# Fitting a helical minibinder to a Pirellulaceae zinc-responsive transcriptional regulator

This site on a zinc-responsive transcriptional regulator from Pirellulaceae mixes greasy and charged chemistry. Phenylalanine, leucine and valine side chains lie among carboxylates, basic groups and exposed backbone, so a binder has to cover the nonpolar surface without stranding the polar groups around it.

Target sequence: MSVDERQAKPRFIDMLRVGEAADFLGVCKETLRNWDRSGKLVPKRNPVTGYRYYKQEDLERFFKKVVEERGDA

Starting minibinder, 77 residues: SVEEEIEEALRDFRERLRRLRSRDEMISFFFAEQRRYFRRFQERIRRDPRGRRRYRRQFRRLLREMQRLLFAALAQQ

In silico complex, binder last:
């Protein structure tokens, strides 16, 4: 398998497969799977290949909410 | 060396972060730096795929430390 499926979609350089998204956020793949199952952060799917991917902007927006929710009292 | 690169990056990140006063500025700065280092990490893998595990470990370490510094700064708001 190629390193990441992101390289298979040159049109959108900021489209990240699950492994790349995990690296970007600094979490494990299982964390992403848990968020997917709970509906907190659901990946998009390539309608032809079925591969899951995340837009980098969506990851940033989601993580910003996590940071803000952790916030200080 | 890699250790020196990480230490320099964190020193720079900490100094620039300390000059920001709002939560929005701190968060925006963090993501700008995260994006910059993530792209460098991916380019290193592209140029040298044999080092992928090493580069991933280095990037994740840098990211973890930057996150710790961000959360510490936000807690002082």
């Amino acid at each position: 398998m190629s390193v990441d499926e992101r390289q298979a979609k040159p049109r959108f350089i900021d489209m990240l497969r699950v492994g790349e998204a995990a690296d970007f956020l600094g979490v494990c793949k299982e964390t992403l799977r848990n968020w997917d199952r709970s509906g907190k952060l659901v990946p998009k799917r390539n309608p032809v290949t079925g591969y899951r991917y995340y837009k980098q902007e969506d990851l940033e927006r989601f993580f910003k909410k996590v940071v803000e929710e952790r916030g200080d009292a | 060396s890699v250790e020196e690169e990480i230490e320099e990056a964190l020193r720079d990140f900490r100094e620039r972060l300390r000059r920001l006063r709002s939560r929005d500025e701190m968060i925006s700065f963090f993501f700008a730096e995260q994006r910059r280092y993530f792209r460098r990490f991916q380019e290193r893998i592209r140029r040298d795929p044999r080092g992928r595990r090493r580069y991933r470990r280095q990037f994740r370490r840098l990211l973890r430390e930057m996150q710790r510094l961000l959360f510490a700064a936000l807690a002082q708001q």

The binder meets the site with its second and third helices, and every substitution below is in the binder. All structures and outcomes are computed, and none has been confirmed by experiment.

## Round 1: F to H at position 38 and F to Q at position 71

With both substitutions, binding is expected to fall sharply relative to the starting design. On helix 2, F38 rests against target L16, D23 and F24, while F71 on helix 3 covers target V67 and R70. The variant cannot be placed reliably. Making both nonpolar contacts more polar is a plausible cause, though their shares cannot be separated. The starting design remains the current lead.

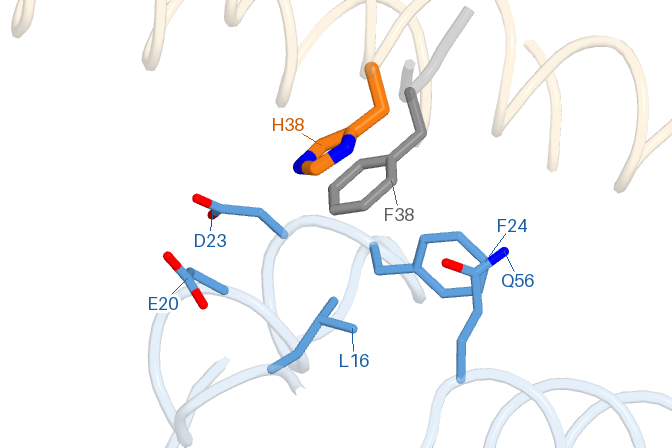
F to H at binder position 38 near target L16, E20, D23, F24 and Q56, with the old side chain gray, the new one orange and target residues blue. In every panel, a dashed line is a polar contact in that particular model; some don't hold up in repeat predictions, and the text doesn't count them.

## Round 2: Q to H at position 34

The modeled complex suggests that this substitution tightens binding. Like the glutamine, H34 lies against target F24 and hydrogen bonds to its backbone. Elsewhere, binder R60 and Q67 lose their hydrogen bonds to the backbone of target A22 and L25, respectively, so the contacts do not explain the gain. A flat, rigid ring may simply fit better beside a phenylalanine. This variant becomes the current lead.

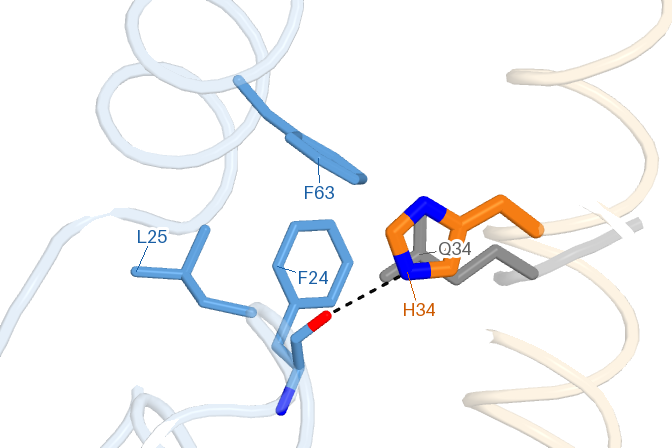
Q to H at binder position 34, with target F24, L25 and F63.

## Round 3: R to Y at position 39 and L to I at position 63

This pair is predicted to be highly detrimental to binding. R39 only grazes target I13, and Y39 is similarly marginal near target P10 and Q56. On helix 3, L63 brushes the target from D23 to G26, whereas I63 keeps no consistent contact. Isoleucine branches closer to the backbone and may fit less well, but neither substitution is tested alone. Both are dropped.

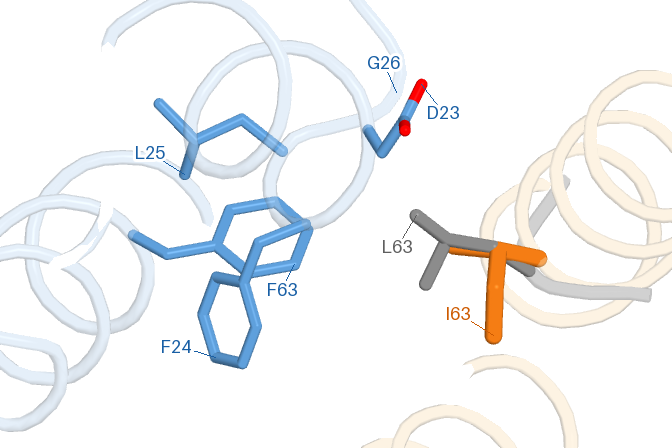
L to I at binder position 63, with target D23, F24, L25, G26 and F63.

## Round 4: Q to E at position 42 and F to Y at position 59

Adding these to the current lead should weaken predicted binding. Q42 skims target L16 and E20, and E42 puts a negative charge beside that glutamate. F59 lightly touches target D23, while Y59 hydrogen bonds to the backbone of target F24. Repulsion may outweigh the new bond, or the hydroxyl may carry a cost of its own. Neither is kept.

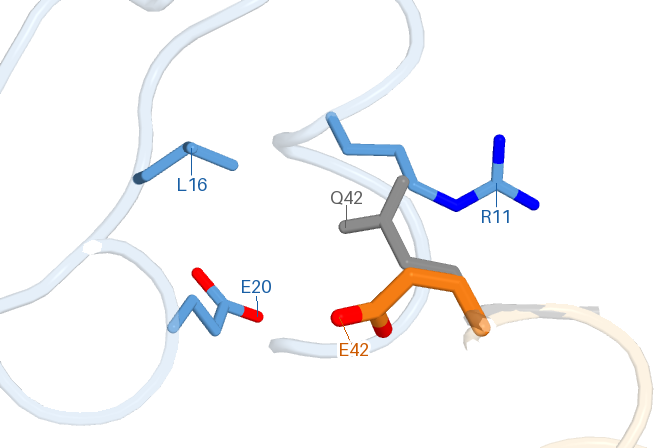
Q to E at binder position 42, with target R11, L16 and E20.

## Round 5: R to N at position 35 and F to L at position 38

Once these substitutions are made, expected binding drops far below that of the current lead. R35 lies along target E60 and forms a salt bridge with it, which a short, neutral asparagine cannot do. Leucine keeps position 38 nonpolar but offers no ring to target F24. Either loss could matter, and the variant has no dependable binding geometry. It is set aside.

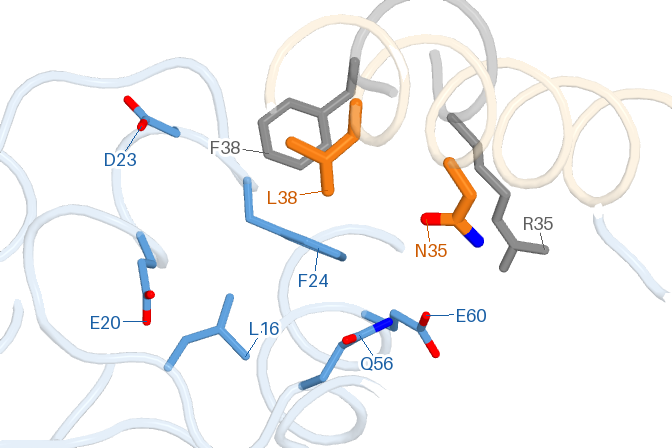
R to N at binder position 35 and F to L at position 38, with target L16, E20, D23, F24, Q56 and E60.

## Round 6: F to L at position 59

The model suggests that this substitution loosens binding greatly. F59 has only a glancing contact with target D23, and L59 has no stable one. Binder L63 and L70 gain contact with target F24 and V67, respectively, but F41 leaves target D23 and R60 loses its hydrogen bond to the backbone of target V27. The ring may therefore help position its neighbors. F59 stays.

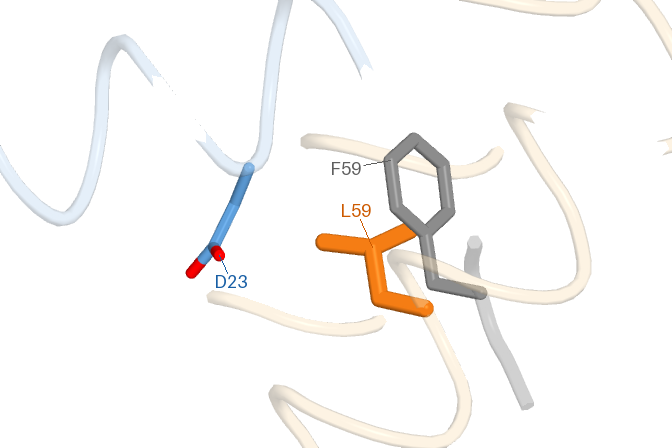
F to L at binder position 59, with target D23.

## Round 7: H to M at position 34 and F to V at position 38

Applied together, these are predicted to harm binding severely. Methionine cannot reproduce the hydrogen bond from H34 to the backbone of target F24, and valine is probably too short to span target L16, D23 and F24. Both rings beside target F24 disappear at once, and the model finds no convincing arrangement. The current lead stands.

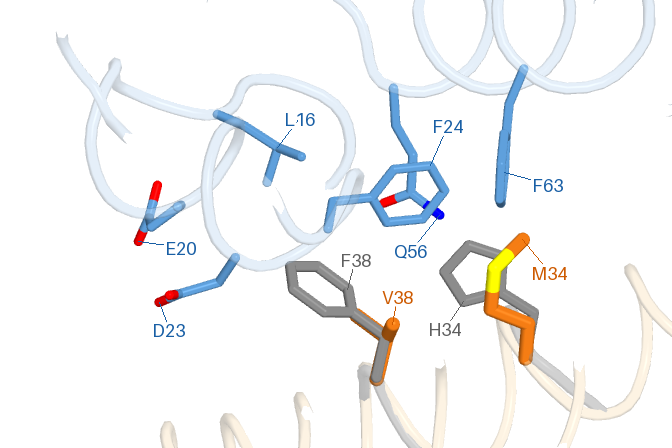
F to V at binder position 38 and H to M at position 34, laid onto the earlier design's pose, with target L16, E20, D23, F24, Q56 and F63.

## Round 8: R to H at position 39

This substitution should leave predicted binding about the same. R39 just reaches target I13, and H39 makes no lasting contact, so the position appears peripheral. That hints that position 63 mattered more in round 3, although tyrosine could behave differently from histidine. R39 is retained.

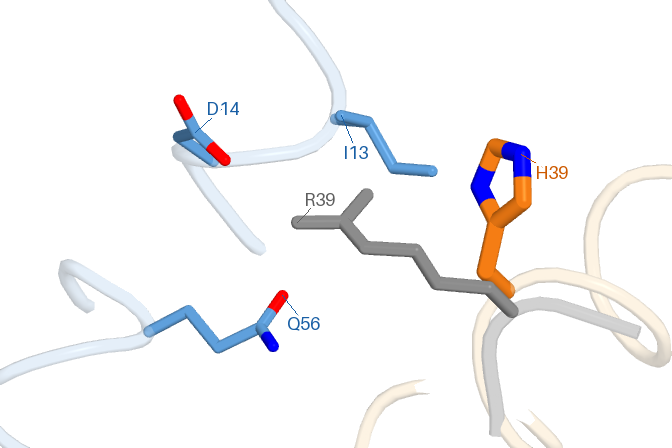
R to H at binder position 39, with target I13, D14 and Q56.

## Round 9: F to P at position 38

With proline here, binding is expected to decrease steeply. The ring that covers target L16, D23 and F24 is gone, and the complex cannot be modeled with confidence. Proline also lacks the backbone NH that a helix needs, so the loss may reflect a distorted helix 2 as well as the missing contact. F38 stays.

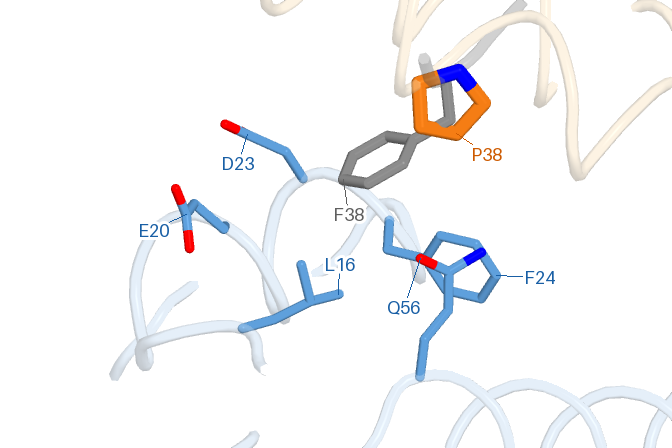
F to P at binder position 38, laid onto the earlier design's pose, with target L16, E20, D23, F24 and Q56.

## Round 10: F to Y at position 38 and R to E at position 56

The modeling points to much looser binding for this pair. R56 on helix 3 leans on target D23 and forms a salt bridge with it, so glutamate would turn attraction into repulsion. Tyrosine preserves the ring at position 38 but adds a hydroxyl. No trustworthy placement emerges, and since the charge reversal could be enough, tyrosine cannot be judged separately. Both are discarded.

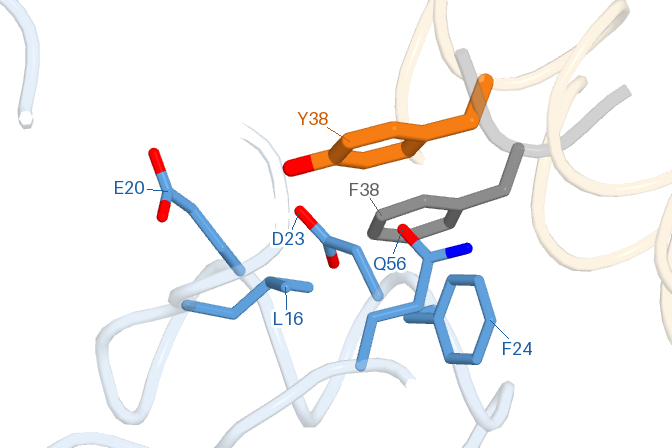
F to Y at binder position 38, with target L16, E20, D23, F24 and Q56.

## Round 11: Q to L at position 42 and Q to K at position 67

This combination is predicted to benefit binding. L42 gives up the faint contact that Q42 makes with target L16 and E20. K67 lies against target F63 as the glutamine does, and adds a hydrogen bond to the backbone of target L25. Binder F38 gains contact with target Q56, and R60 recovers its bond to the backbone of target A22.

Lysine suits such a spot, with a nonpolar stem for the ring and an amine for a backbone carbonyl, but its contribution is not isolated. Both substitutions enter the current lead.

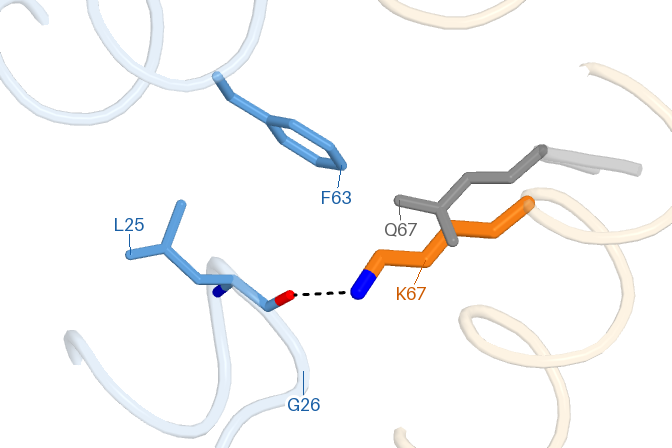
Q to K at binder position 67, with target L25, G26 and F63.

## Round 12: L to E at position 63

Adding this substitution is expected to make binding much weaker. L63 now sits against target L25, whereas E63 only skirts target D23 through G26 and F63. Binder R35 also loses its close fit against target E60, and binder D24 comes near the like-charged target E68. A carboxylate probably suits this largely nonpolar patch poorly, and round 3 suggests that shape may count too. L63 is kept.

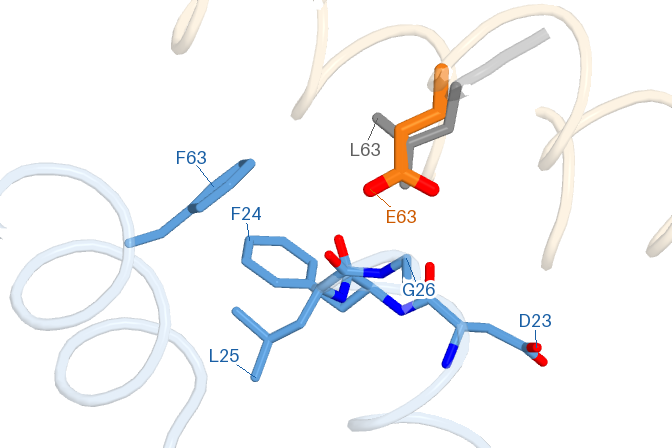
L to E at binder position 63, with target D23, F24, L25, G26 and F63.

## Round 13: I to N at position 27

With asparagine in place, expected binding stays roughly level with the current lead. I27 on helix 2 rests on target V67, while N27 only brushes target V67 and E68. Binder F31 and R35 also ease away from target E60, and F38 from target Q56. These contacts appear to contribute little, but with no gain the current lead keeps I27.

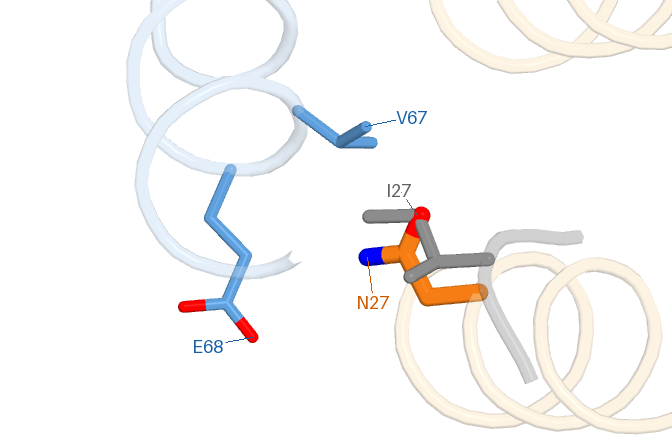
I to N at binder position 27, with target V67 and E68.

## Round 14: F to L at position 59, alongside L42 and K67

The modeled complex suggests far looser binding on this background as well. L59 again loses the light touch on target D23. Binder F41 and R56 no longer sit closely against that aspartate, nor R35 against target E60. F41 comes away in both tests, which supports the inference that F59 braces the side chains around target D23. The current lead is unchanged.

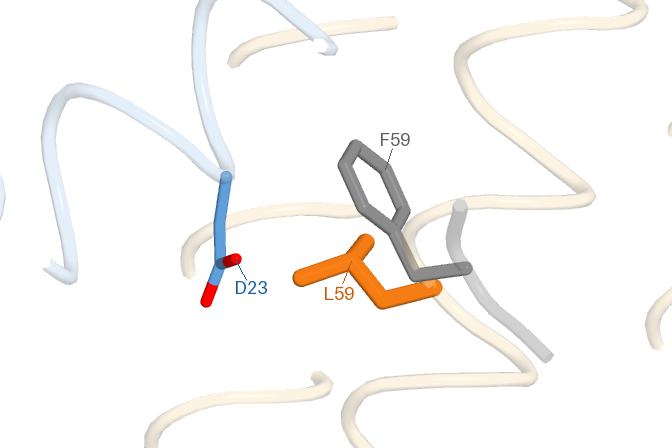
F to L at binder position 59, with target D23.

## Round 15: R to F at position 56 and F to A at position 71

These substitutions are predicted to be strongly detrimental to binding. Phenylalanine cannot replace the salt bridge between R56 and target D23, and alanine removes the ring that covers target V67 and R70. With both ends of the helix 3 contact altered, the binder's placement is uncertain, and the loss cannot be assigned to either end. Neither is carried forward.

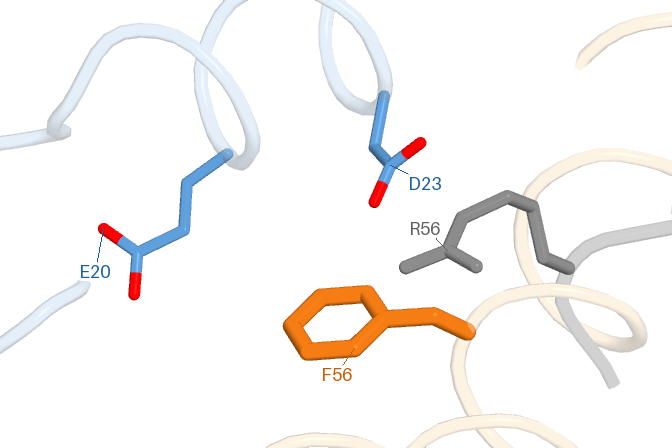
R to F at binder position 56, with target E20 and D23.

## Round 16: R to K at position 23 and S to E at position 28

Adding this pair should tighten predicted binding. R23 rests against target G71, whereas K23 hydrogen bonds to its backbone. S28 has no regular partner, but the longer, negative E28 forms a salt bridge with target K64. Both bring complementary polar chemistry to the start of helix 2, and either or both may account for the gain. The variant becomes the current lead.

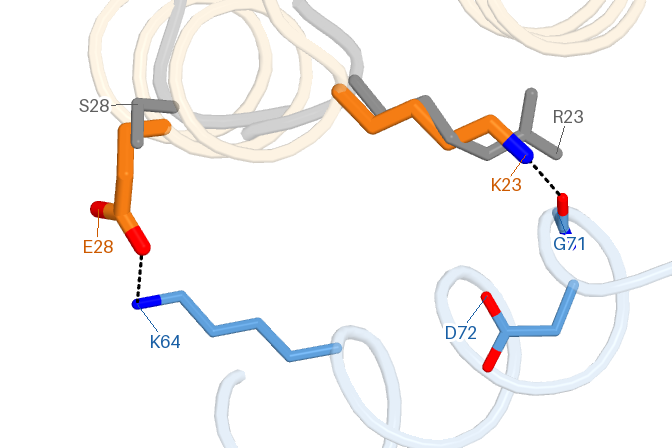
R to K at binder position 23 and S to E at position 28, with target K64, G71 and D72.

## Round 17: F to Q at position 38 and L to Q at position 42

With these two glutamines, binding is expected to decrease, and the binder shifts on the target. Q38 trades the ring's contact with target L16, D23 and F24 for a loose approach to target L16, E20 and Q56. Q42 hydrogen bonds to target E20, which L42 only grazes.

Binder F30 and F31 move onto target F24. H34 bonds to target Q56, giving up its bond to the backbone of target F24 and its contact with target F63, and K23 loses its bond to target G71. The new contacts apparently fall short of replacing the old, and the current lead holds.

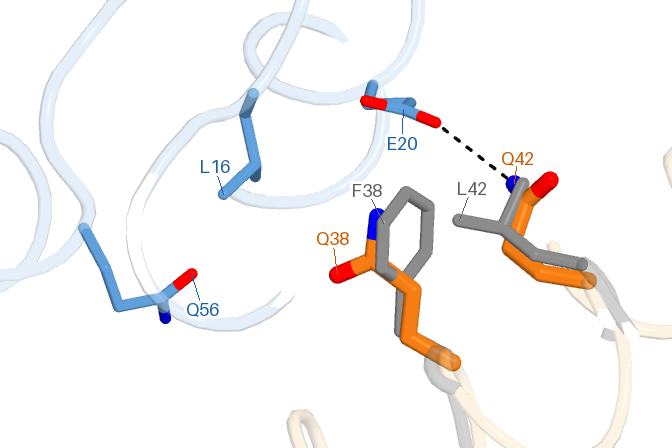
F to Q at binder position 38 and L to Q at position 42, with the old binder laid onto the new pose beside target L16, E20 and Q56.

## Round 18: F to L at position 41

The model indicates that this substitution loosens binding substantially. F41 on helix 2 lies against target D23, and L41 makes no persistent contact. Binder F31 also loses contact with target E60, and R60 its bond to the backbone of target A22. As at position 59, the larger ring seems to support the arrangement around target D23. F41 stays.

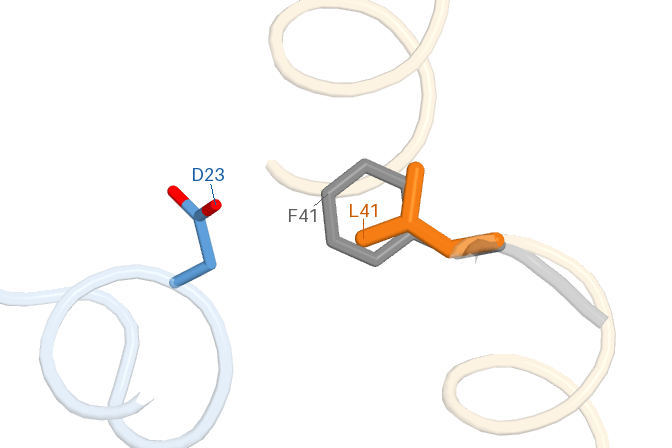
F to L at binder position 41, with target D23.

## The resulting design

The best design is the one from round 16. It carries K23, E28, H34, L42 and K67, has a confidently modeled interface, and is predicted to bind far better than the starting design.

Final sequence: SVEEEIEEALRDFRERLRRLRSKDEMIEFFFAEHRRYFRRFLERIRRDPRGRRRYRRQFRRLLREMKRLLFAALAQQ

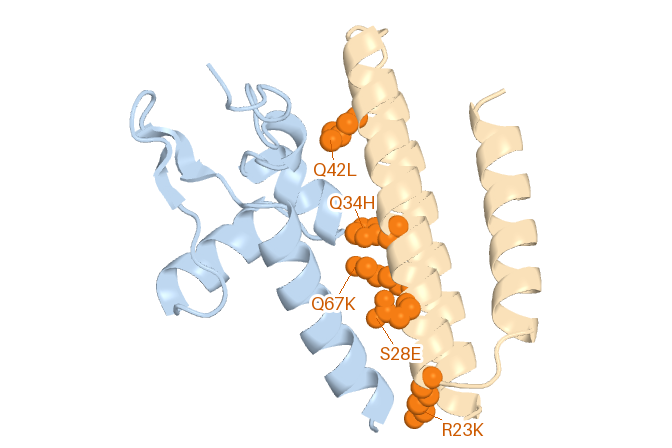
The whole final complex, with the target pale blue, the binder pale orange and side chains that differ from the start as orange spheres.

## What this target wants from a binder

Around target D23 and F24, the predictions favor aromatic rings combined with positive charge. Binder F38, F41 and F59 supply rings, R56 and R60 form salt bridges with target D23, and H34 offers target F24 both a ring and a hydrogen bond. The evidence is cleanest at positions 34, 41 and 59. Every variant lacking F38 is predicted to bind more weakly, although only proline is tested alone.

Across target L25, F63 and V67, the models favor nonpolar cover from binder L63, F30, F31 and F71, though positions 30 and 31 are never varied. The rim appears to suit long, charged side chains: R35 for target E60, E28 for target K64, and K67 and K23 for the backbone of target L25 and G71. Support for each of these comes from paired substitutions. Positions 27 and 39 each tolerate the one replacement tested alone.

The predictions argue against leucine at position 41 or 59, proline at 38 and glutamate at 63. Less directly, they disfavor acids facing target E20 or D23 and removal of the ring at 71. Light contact is no guarantee that a residue is dispensable: F59 hardly meets the target, yet replacing it with leucine brings a large predicted loss both times.